# Side-chain replacements in a nanobody against a PAS domain protein

The target is a PAS domain S-box-containing protein from Paenibacillus.

Target sequence: MAVRRETIGQVGMNLVWKQEWRPQGENIRASRTNGLPDSRLAAYMDYHPDAIVLLNREGIMLRVNRTFETMFGYTRAEVENKLAYECPVIPPSELPGVAERHARALNGEVVAGVETVRIAKDGRRIDVVVTVRPLVRGDDGVDIWISEFRDVTWQRH

Starting nanobody, numbered sequentially along the chain: QVQLVESGGGLVQAGGSLRLSCAASERPSRILYMGWFRQAPGKEREFVAAIVWSNGRTDYADSVKGRFTISRDNNKNTISLQMNSLKPEDTAVYYCAALHLESSGGSSEIILHWGQGTQVTVSS

Here is the predicted structure of the unmutated complex.
Amino acid sequence: MAVRRETIGQVGMNLVWKQEWRPQGENIRASRTNGLPDSRLAAYMDYHPDAIVLLNREGIMLRVNRTFETMFGYTRAEVENKLAYECPVIPPSELPGVAERHARALNGEVVAGVETVRIAKDGRRIDVVVTVRPLVRGDDGVDIWISEFRDVTWQRH
Amino acid sequence: QVQLVESGGGLVQAGGSLRLSCAASERPSRILYMGWFRQAPGKEREFVAAIVWSNGRTDYADSVKGRFTISRDNNKNTISLQMNSLKPEDTAVYYCAALHLESSGGSSEIILHWGQGTQVTVSS
Repeated sequence: MAVRRETIGQVGMNLVWKQEWRPQGENIRASRTNGLPDSRLAAYMDYHPDAIVLLNREGIMLRVNRTFETMFGYTRAEVENKLAYECPVIPPSELPGVAERHARALNGEVVAGVETVRIAKDGRRIDVVVTVRPLVRGDDGVDIWISEFRDVTWQRH
Repeated sequence: QVQLVESGGGLVQAGGSLRLSCAASERPSRILYMGWFRQAPGKEREFVAAIVWSNGRTDYADSVKGRFTISRDNNKNTISLQMNSLKPEDTAVYYCAALHLESSGGSSEIILHWGQGTQVTVSS
């Protein structure tokens, strides 16, 4: 009986990493009672006081938490699998800074404590402190990074 | 390599008008955003105007609203900035910026480009 070994270099890069990243919990409902993965991991994400976004190398928002939804007023369904740079949460004035921080995180750097602004769905300006950090590394560097947003609007008047 | 080329700067009297243009020297894979920033001597670079490519959404700094208009040419990767009712405070080097996706070797990356800048001088 022959044992097949998979080498990383022989699998199509776009197909492999996109398939591996699609969260099994979101697409595999039959693997869990009630159709959801480990509730402890989901609770950590959803009860975190900061808004959290997971992004791939292209800047696609792979996952947002509940705090993101309540802070910015967009549902997961409205923003997941879309480009962050086209998301109305980011004012166009802030896009170059977002891109620069993402490039630094892609190179493995943690970029913490950056004060900036976001726009909620209802038009409110929200002052945030953002931290961007690598999360998952692949063979060619960082594959997934995380952006965390702390609302500081009341602290800034 | 993609390069951004600004044109249309110059010297103008207060109350006058100028039109800036910015064009890519090559076609990147996909433009997400183009915009204008400016920097006066001794000051930090500041936002002027921008357009999001996918939906045409524009934004302006408060200091230029009602006086400046950004537009894009749908057939080219170019933008223009019509600057009316110019004030001495608008004197600066104006920079074009573009954010785009480039695909290479089976991956895509977000790239931010800046132009070399064009001088705008508004005399009183």

All structures and outcomes here are computed predictions, and none has been tested experimentally.

## 1. S108D

Ser108, in the binder's CDR3, touches and hydrogen-bonds to target Glu58. Is the S108D mutant predicted to hold the target more tightly than its parent, the starting design?

Result: Seemingly not; its modelled grip stays similar. The pose shifts, and Asp108 lies near Glu58 without the hydrogen bond. Pairing like charges apparently costs little here. The parent is kept.

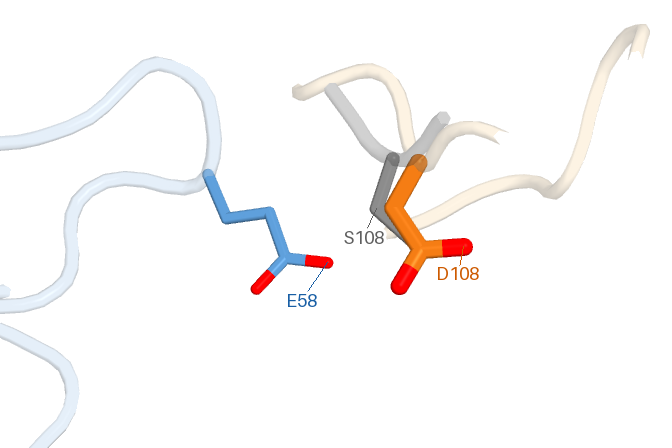
S108D near target Glu58, with the old side chain gray, the new one orange and target residues blue. Here and below, any dashes link polar atoms that lie close in one sampled model; the text counts only contacts that most of the models share.

## 2. S107R

The binder's Ser107, also in CDR3, makes no consistent contact with the target. Would swapping the parent for the S107R mutant improve the design?

Result: Yes, a predicted improvement. Arg107 touches target Gln10 and forms a salt bridge with target Asp140. That bridge probably outweighs both the nearby positive charge of target Arg57 and the loss of Ser108's hydrogen bond. This mutant becomes the parent.

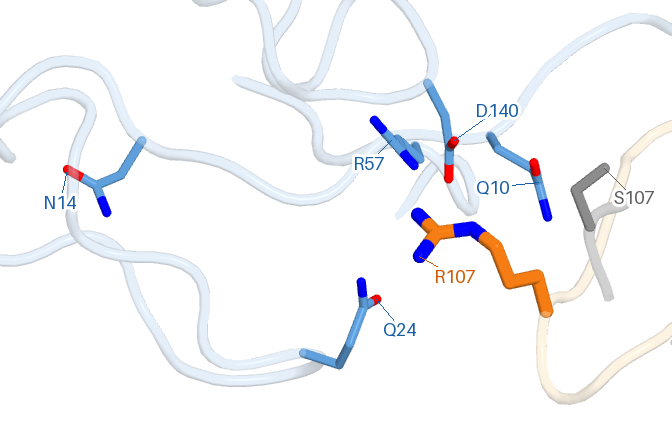
S107R with target Gln10, Arg57 and Asp140 among the residues drawn.

## 3. S108Y

Binder Ser108 now only grazes target Gly9, Gln10 and Glu58. With S108Y, is predicted binding tightened or loosened?

Result: Loosened, by the look of the model. The mutant cannot be placed reliably, so its contacts are unknown. An aromatic ring may be too bulky here. Ser108 stays.

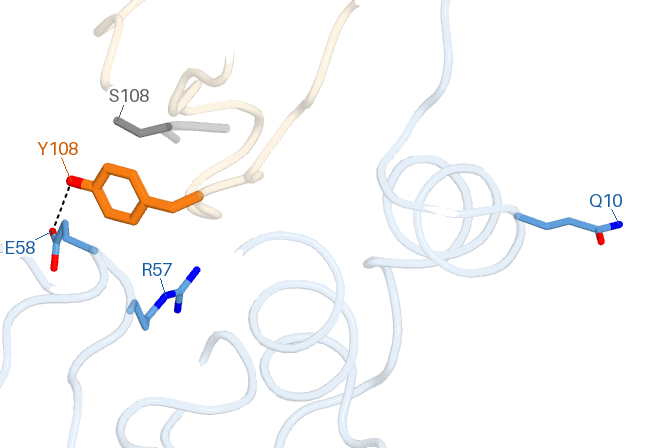
S108Y with target Gln10, Arg57 and Glu58.

## 4. Y33F

Tyr33, in CDR1, lies against target Pro92, Leu95 and Pro96 and hydrogen-bonds to the Pro92 backbone. Does Y33F reduce the binder's predicted affinity?

Result: Yes, computed affinity decreases. In a shifted pose, Phe33 still meets Leu95 and Pro96 but loses Pro92. Phenylalanine lacks only tyrosine's hydroxyl, which suggests that the hydrogen bond helps seat the ring. Tyr33 is retained.

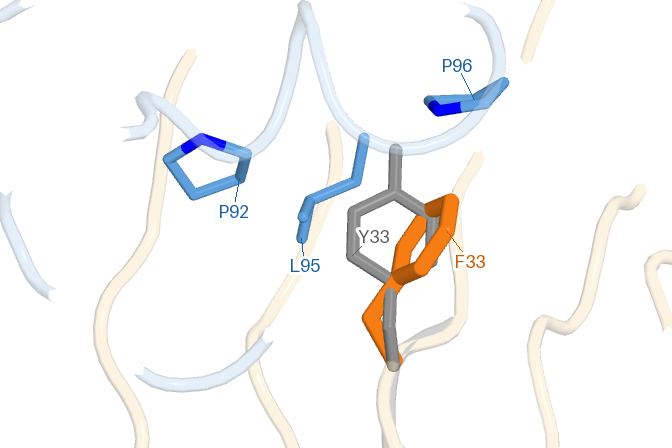
Y33F with target Pro92, Leu95 and Pro96.

## 5. L32T

Leu32, in CDR1, rests against target Leu83. In the model, does L32T tighten or loosen the complex?

Result: Neither; the modelled complex is about as tight. The pose moves, and the smaller, more polar Thr32 just brushes target Leu83 and Glu86. The leucine contact seems to contribute little. The parent stands.

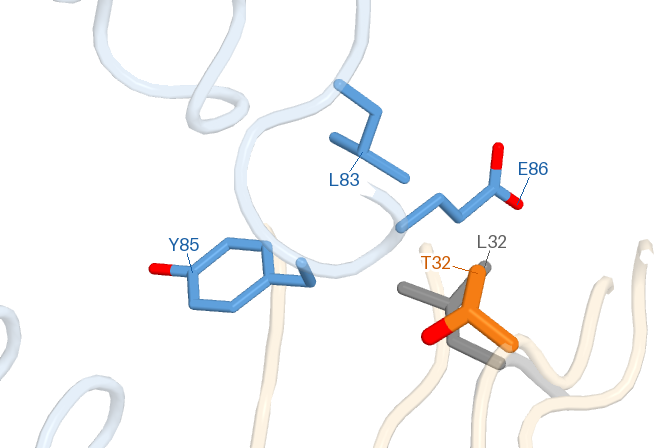
L32T with target Leu83, Tyr85 and Glu86.

## 6. Y33N

Binder Tyr33 offers its ring to target Pro92, Leu95 and Pro96, and its hydroxyl to the Pro92 backbone. Is the Y33N mutant expected to hold on more tightly?

Result: Seemingly not; its predicted grip loosens greatly. No dependable pose emerges. Asparagine can donate a hydrogen bond, but is probably too short to reach the backbone or cover this nonpolar patch. Tyr33 stays.

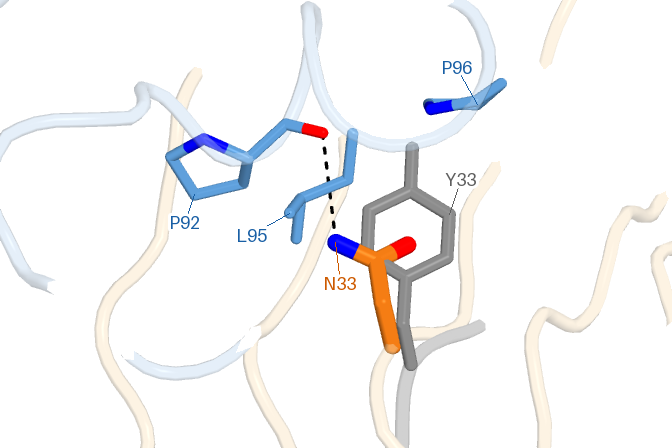
Y33N with target Pro92, Leu95 and Pro96.

## 7. S54L

Ser54, in CDR2, makes only glancing contact with target Glu86. Would trading the parent for the S54L mutant improve the design?

Result: No, the prediction is a lateral change. Leu54 leans on Glu86 in an altered pose, but a nonpolar side chain presumably gains little beside a carboxylate. The replacement is not carried forward.

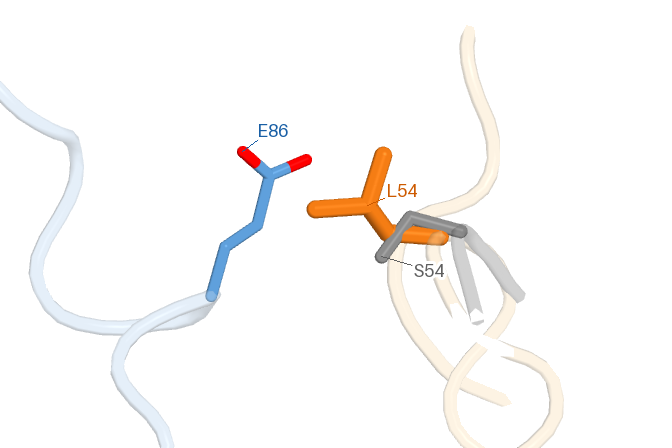
S54L near target Glu86, with the old binder overlaid on the new pose.

## 8. R107T

Binder Arg107 touches target Gln10, sits near target Arg57 and bridges to target Asp140. With R107T, is modelled binding tightened or loosened?

Result: Loosened, according to the prediction. The pose shifts, and Thr107, like the original serine, finds no steady partner. Both probably lack the length and charge needed to engage Asp140. Arg107 is kept.

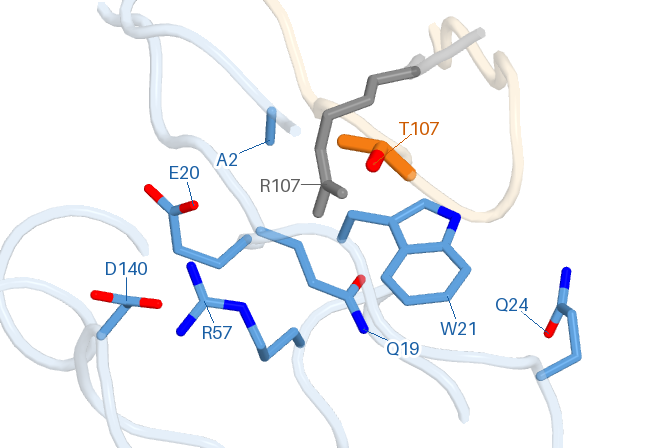
R107T with target Gln24, Arg57 and Asp140 among the residues drawn.

## 9. L99F

Leu99, in CDR3, sits against target Tyr85. Does L99F lower the expected affinity for the target?

Result: Yes, predicted affinity falls. The model settles on no trustworthy arrangement, so contacts cannot explain the drop. A rigid ring may not fit the space that leucine occupies. The parent is unchanged.

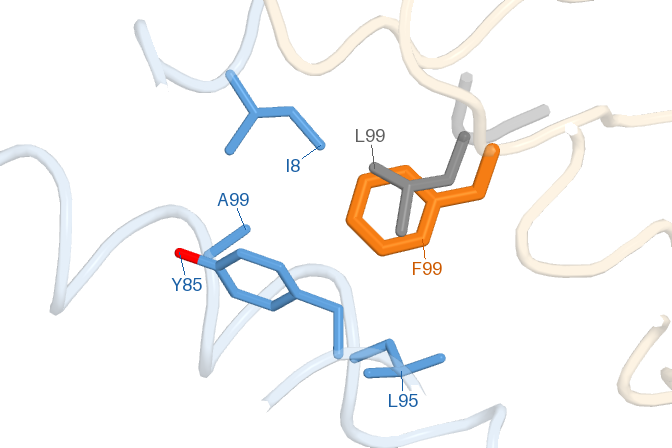
L99F with target Ile8, Tyr85, Leu95 and Ala99.

## 10. L32M

The binder's Leu32 makes a nonpolar contact with target Leu83. Does L32M tighten or loosen the computed complex?

Result: Neither; predicted binding is about the same. With a shift in pose, Met32 reaches target Tyr85 as well as Leu83. Taken with L32T, this suggests a tolerant position where extra contact earns little. Leu32 remains.

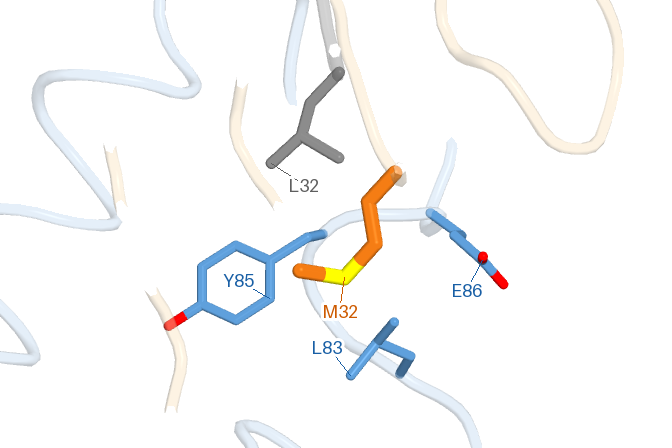
L32M with target Leu83, Tyr85 and Glu86.

## 11. Y33E

Binder Tyr33 covers target Pro92, Leu95 and Pro96 while bonding to the Pro92 backbone. Does the Y33E mutant hold the target more tightly in the model?

Result: Seemingly not; its computed grip is far weaker. The binder's placement is uncertain. Glutamate would bring a charge to a nonpolar surface and, when ionized, cannot donate a hydrogen bond, both plausible penalties. The parent is kept.

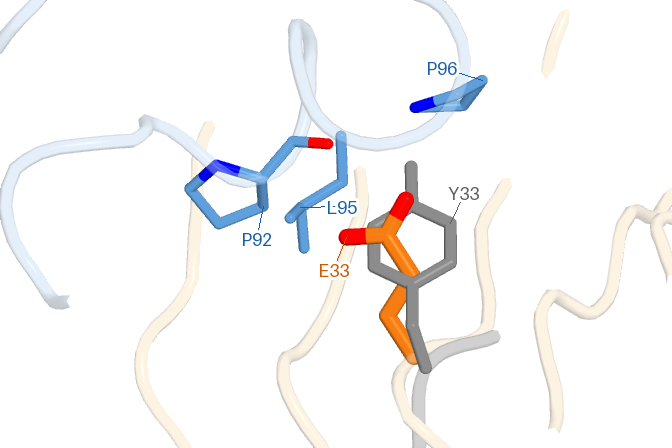
Y33E with target Pro92, Leu95 and Pro96.

## 12. I110P

Ile110, in CDR3, contacts target Ile8 and Tyr85. Would exchanging the parent for the I110P mutant improve the design?

Result: Yes, a large predicted improvement. The pose changes, and Pro110 nestles against target Glu58 and Tyr85. New salt bridges join binder Arg107 to target Asp143 and binder Glu109 to target Arg57. Proline restricts the backbone and may hold the loop in a shape that aligns these charges. This mutant, which keeps S107R, becomes the parent.

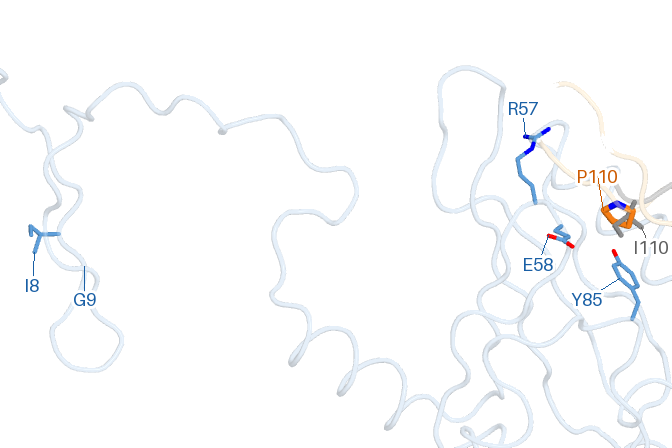
I110P with target Ile8, Gly9, Arg57, Glu58 and Tyr85.

## 13. A50W

Ala50, in CDR2, scarcely reaches target Pro92. With A50W, is predicted binding tightened or loosened?

Result: Greatly loosened, by the look of the model. Trp50 presses on target Pro92 and Leu95, binder Phe47 gains contact with Pro92, and binder Ser54 hydrogen-bonds to target Glu86. However, binder Tyr33 loses its packing and hydrogen bond with Pro92, and binder Arg30 loses its salt bridge to Glu86. The large indole appears to displace interactions worth more than those it adds. Ala50 stays.

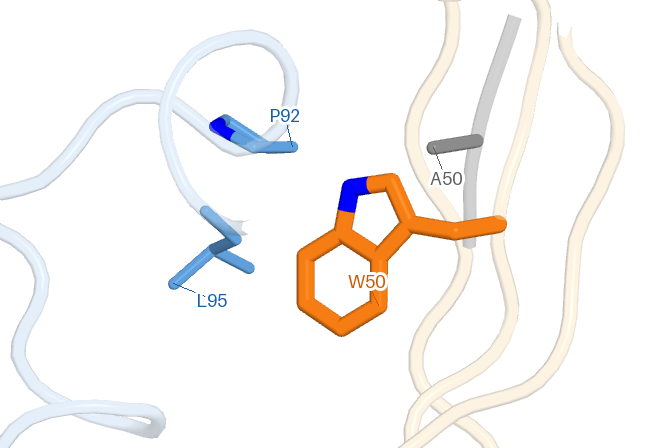
A50W with target Pro92 and Leu95.

## 14. Y33D

In the parent, Tyr33 still lies on target Pro92, Leu95 and Pro96, with its backbone hydrogen bond intact. Does Y33D reduce the modelled affinity?

Result: Yes, predicted affinity drops sharply. No reliable pose is found. As with asparagine and glutamate, losing both ring and hydroxyl probably costs more than losing the hydroxyl alone. Tyr33 is retained.

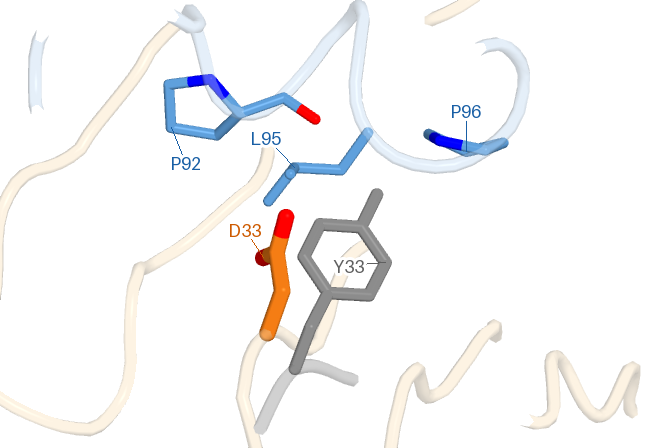
Y33D with target Pro92, Leu95 and Pro96.

## 15. L99I

Binder Leu99 now touches target Tyr85 and Ala99. In the model, does L99I tighten or loosen the complex?

Result: It tightens the modelled complex considerably. Ile99 keeps those partners and adds target Leu95. Isoleucine matches leucine in size but branches nearer the backbone. Since the larger phenylalanine fares worse in an earlier parent, shape probably matters more here than bulk. This replacement is kept.

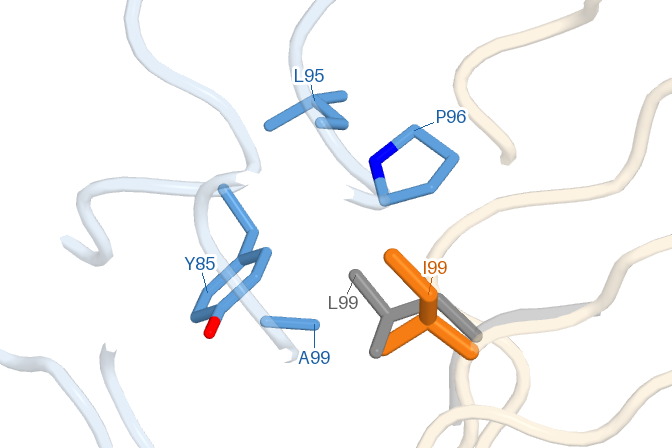
L99I with target Tyr85, Leu95, Pro96 and Ala99.

## What this target wants from a binder

The best design combines S107R, I110P and L99I. It is predicted to be far better than the start, and its interface is modelled with confidence.

Final sequence: QVQLVESGGGLVQAGGSLRLSCAASERPSRILYMGWFRQAPGKEREFVAAIVWSNGRTDYADSVKGRFTISRDNNKNTISLQMNSLKPEDTAVYYCAAIHLESSGGRSEPILHWGQGTQVTVSS

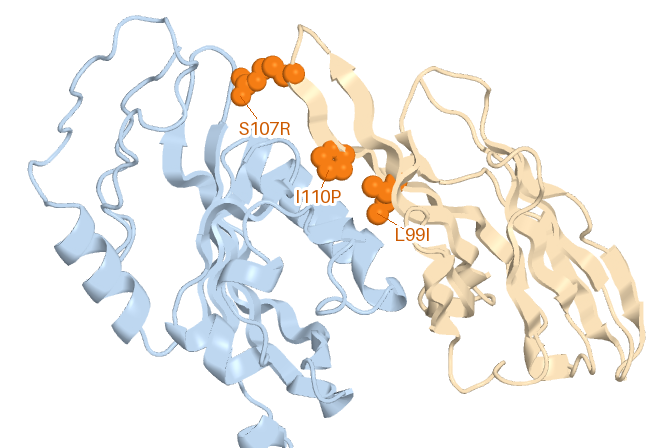
The whole final complex, with the target pale blue, the binder pale orange and the side chains from S107R, I110P and L99I as orange spheres.

The predictions favor a close fit over the largely nonpolar surface formed by target Tyr85, Pro92, Leu95, Pro96 and Ala99. Binder position 33 does best as tyrosine, with a ring for packing and a hydroxyl for the Pro92 backbone. Binder position 99 does best with the compact, branched isoleucine.

They also favor matched charges along CDR3. Binder position 107 suits a long, positive side chain that reaches target Asp140 and Asp143. Proline at 110 seems to support that pairing, along with the bridge from binder Glu109 to target Arg57.

The replacements tried at binder positions 32 and 54 make little difference, as does aspartate at 108. The predictions argue against replacing Tyr33, especially with a nonaromatic polar or acidic residue, against shortening Arg107, and against aromatic bulk at binder positions 50, 99 and 108.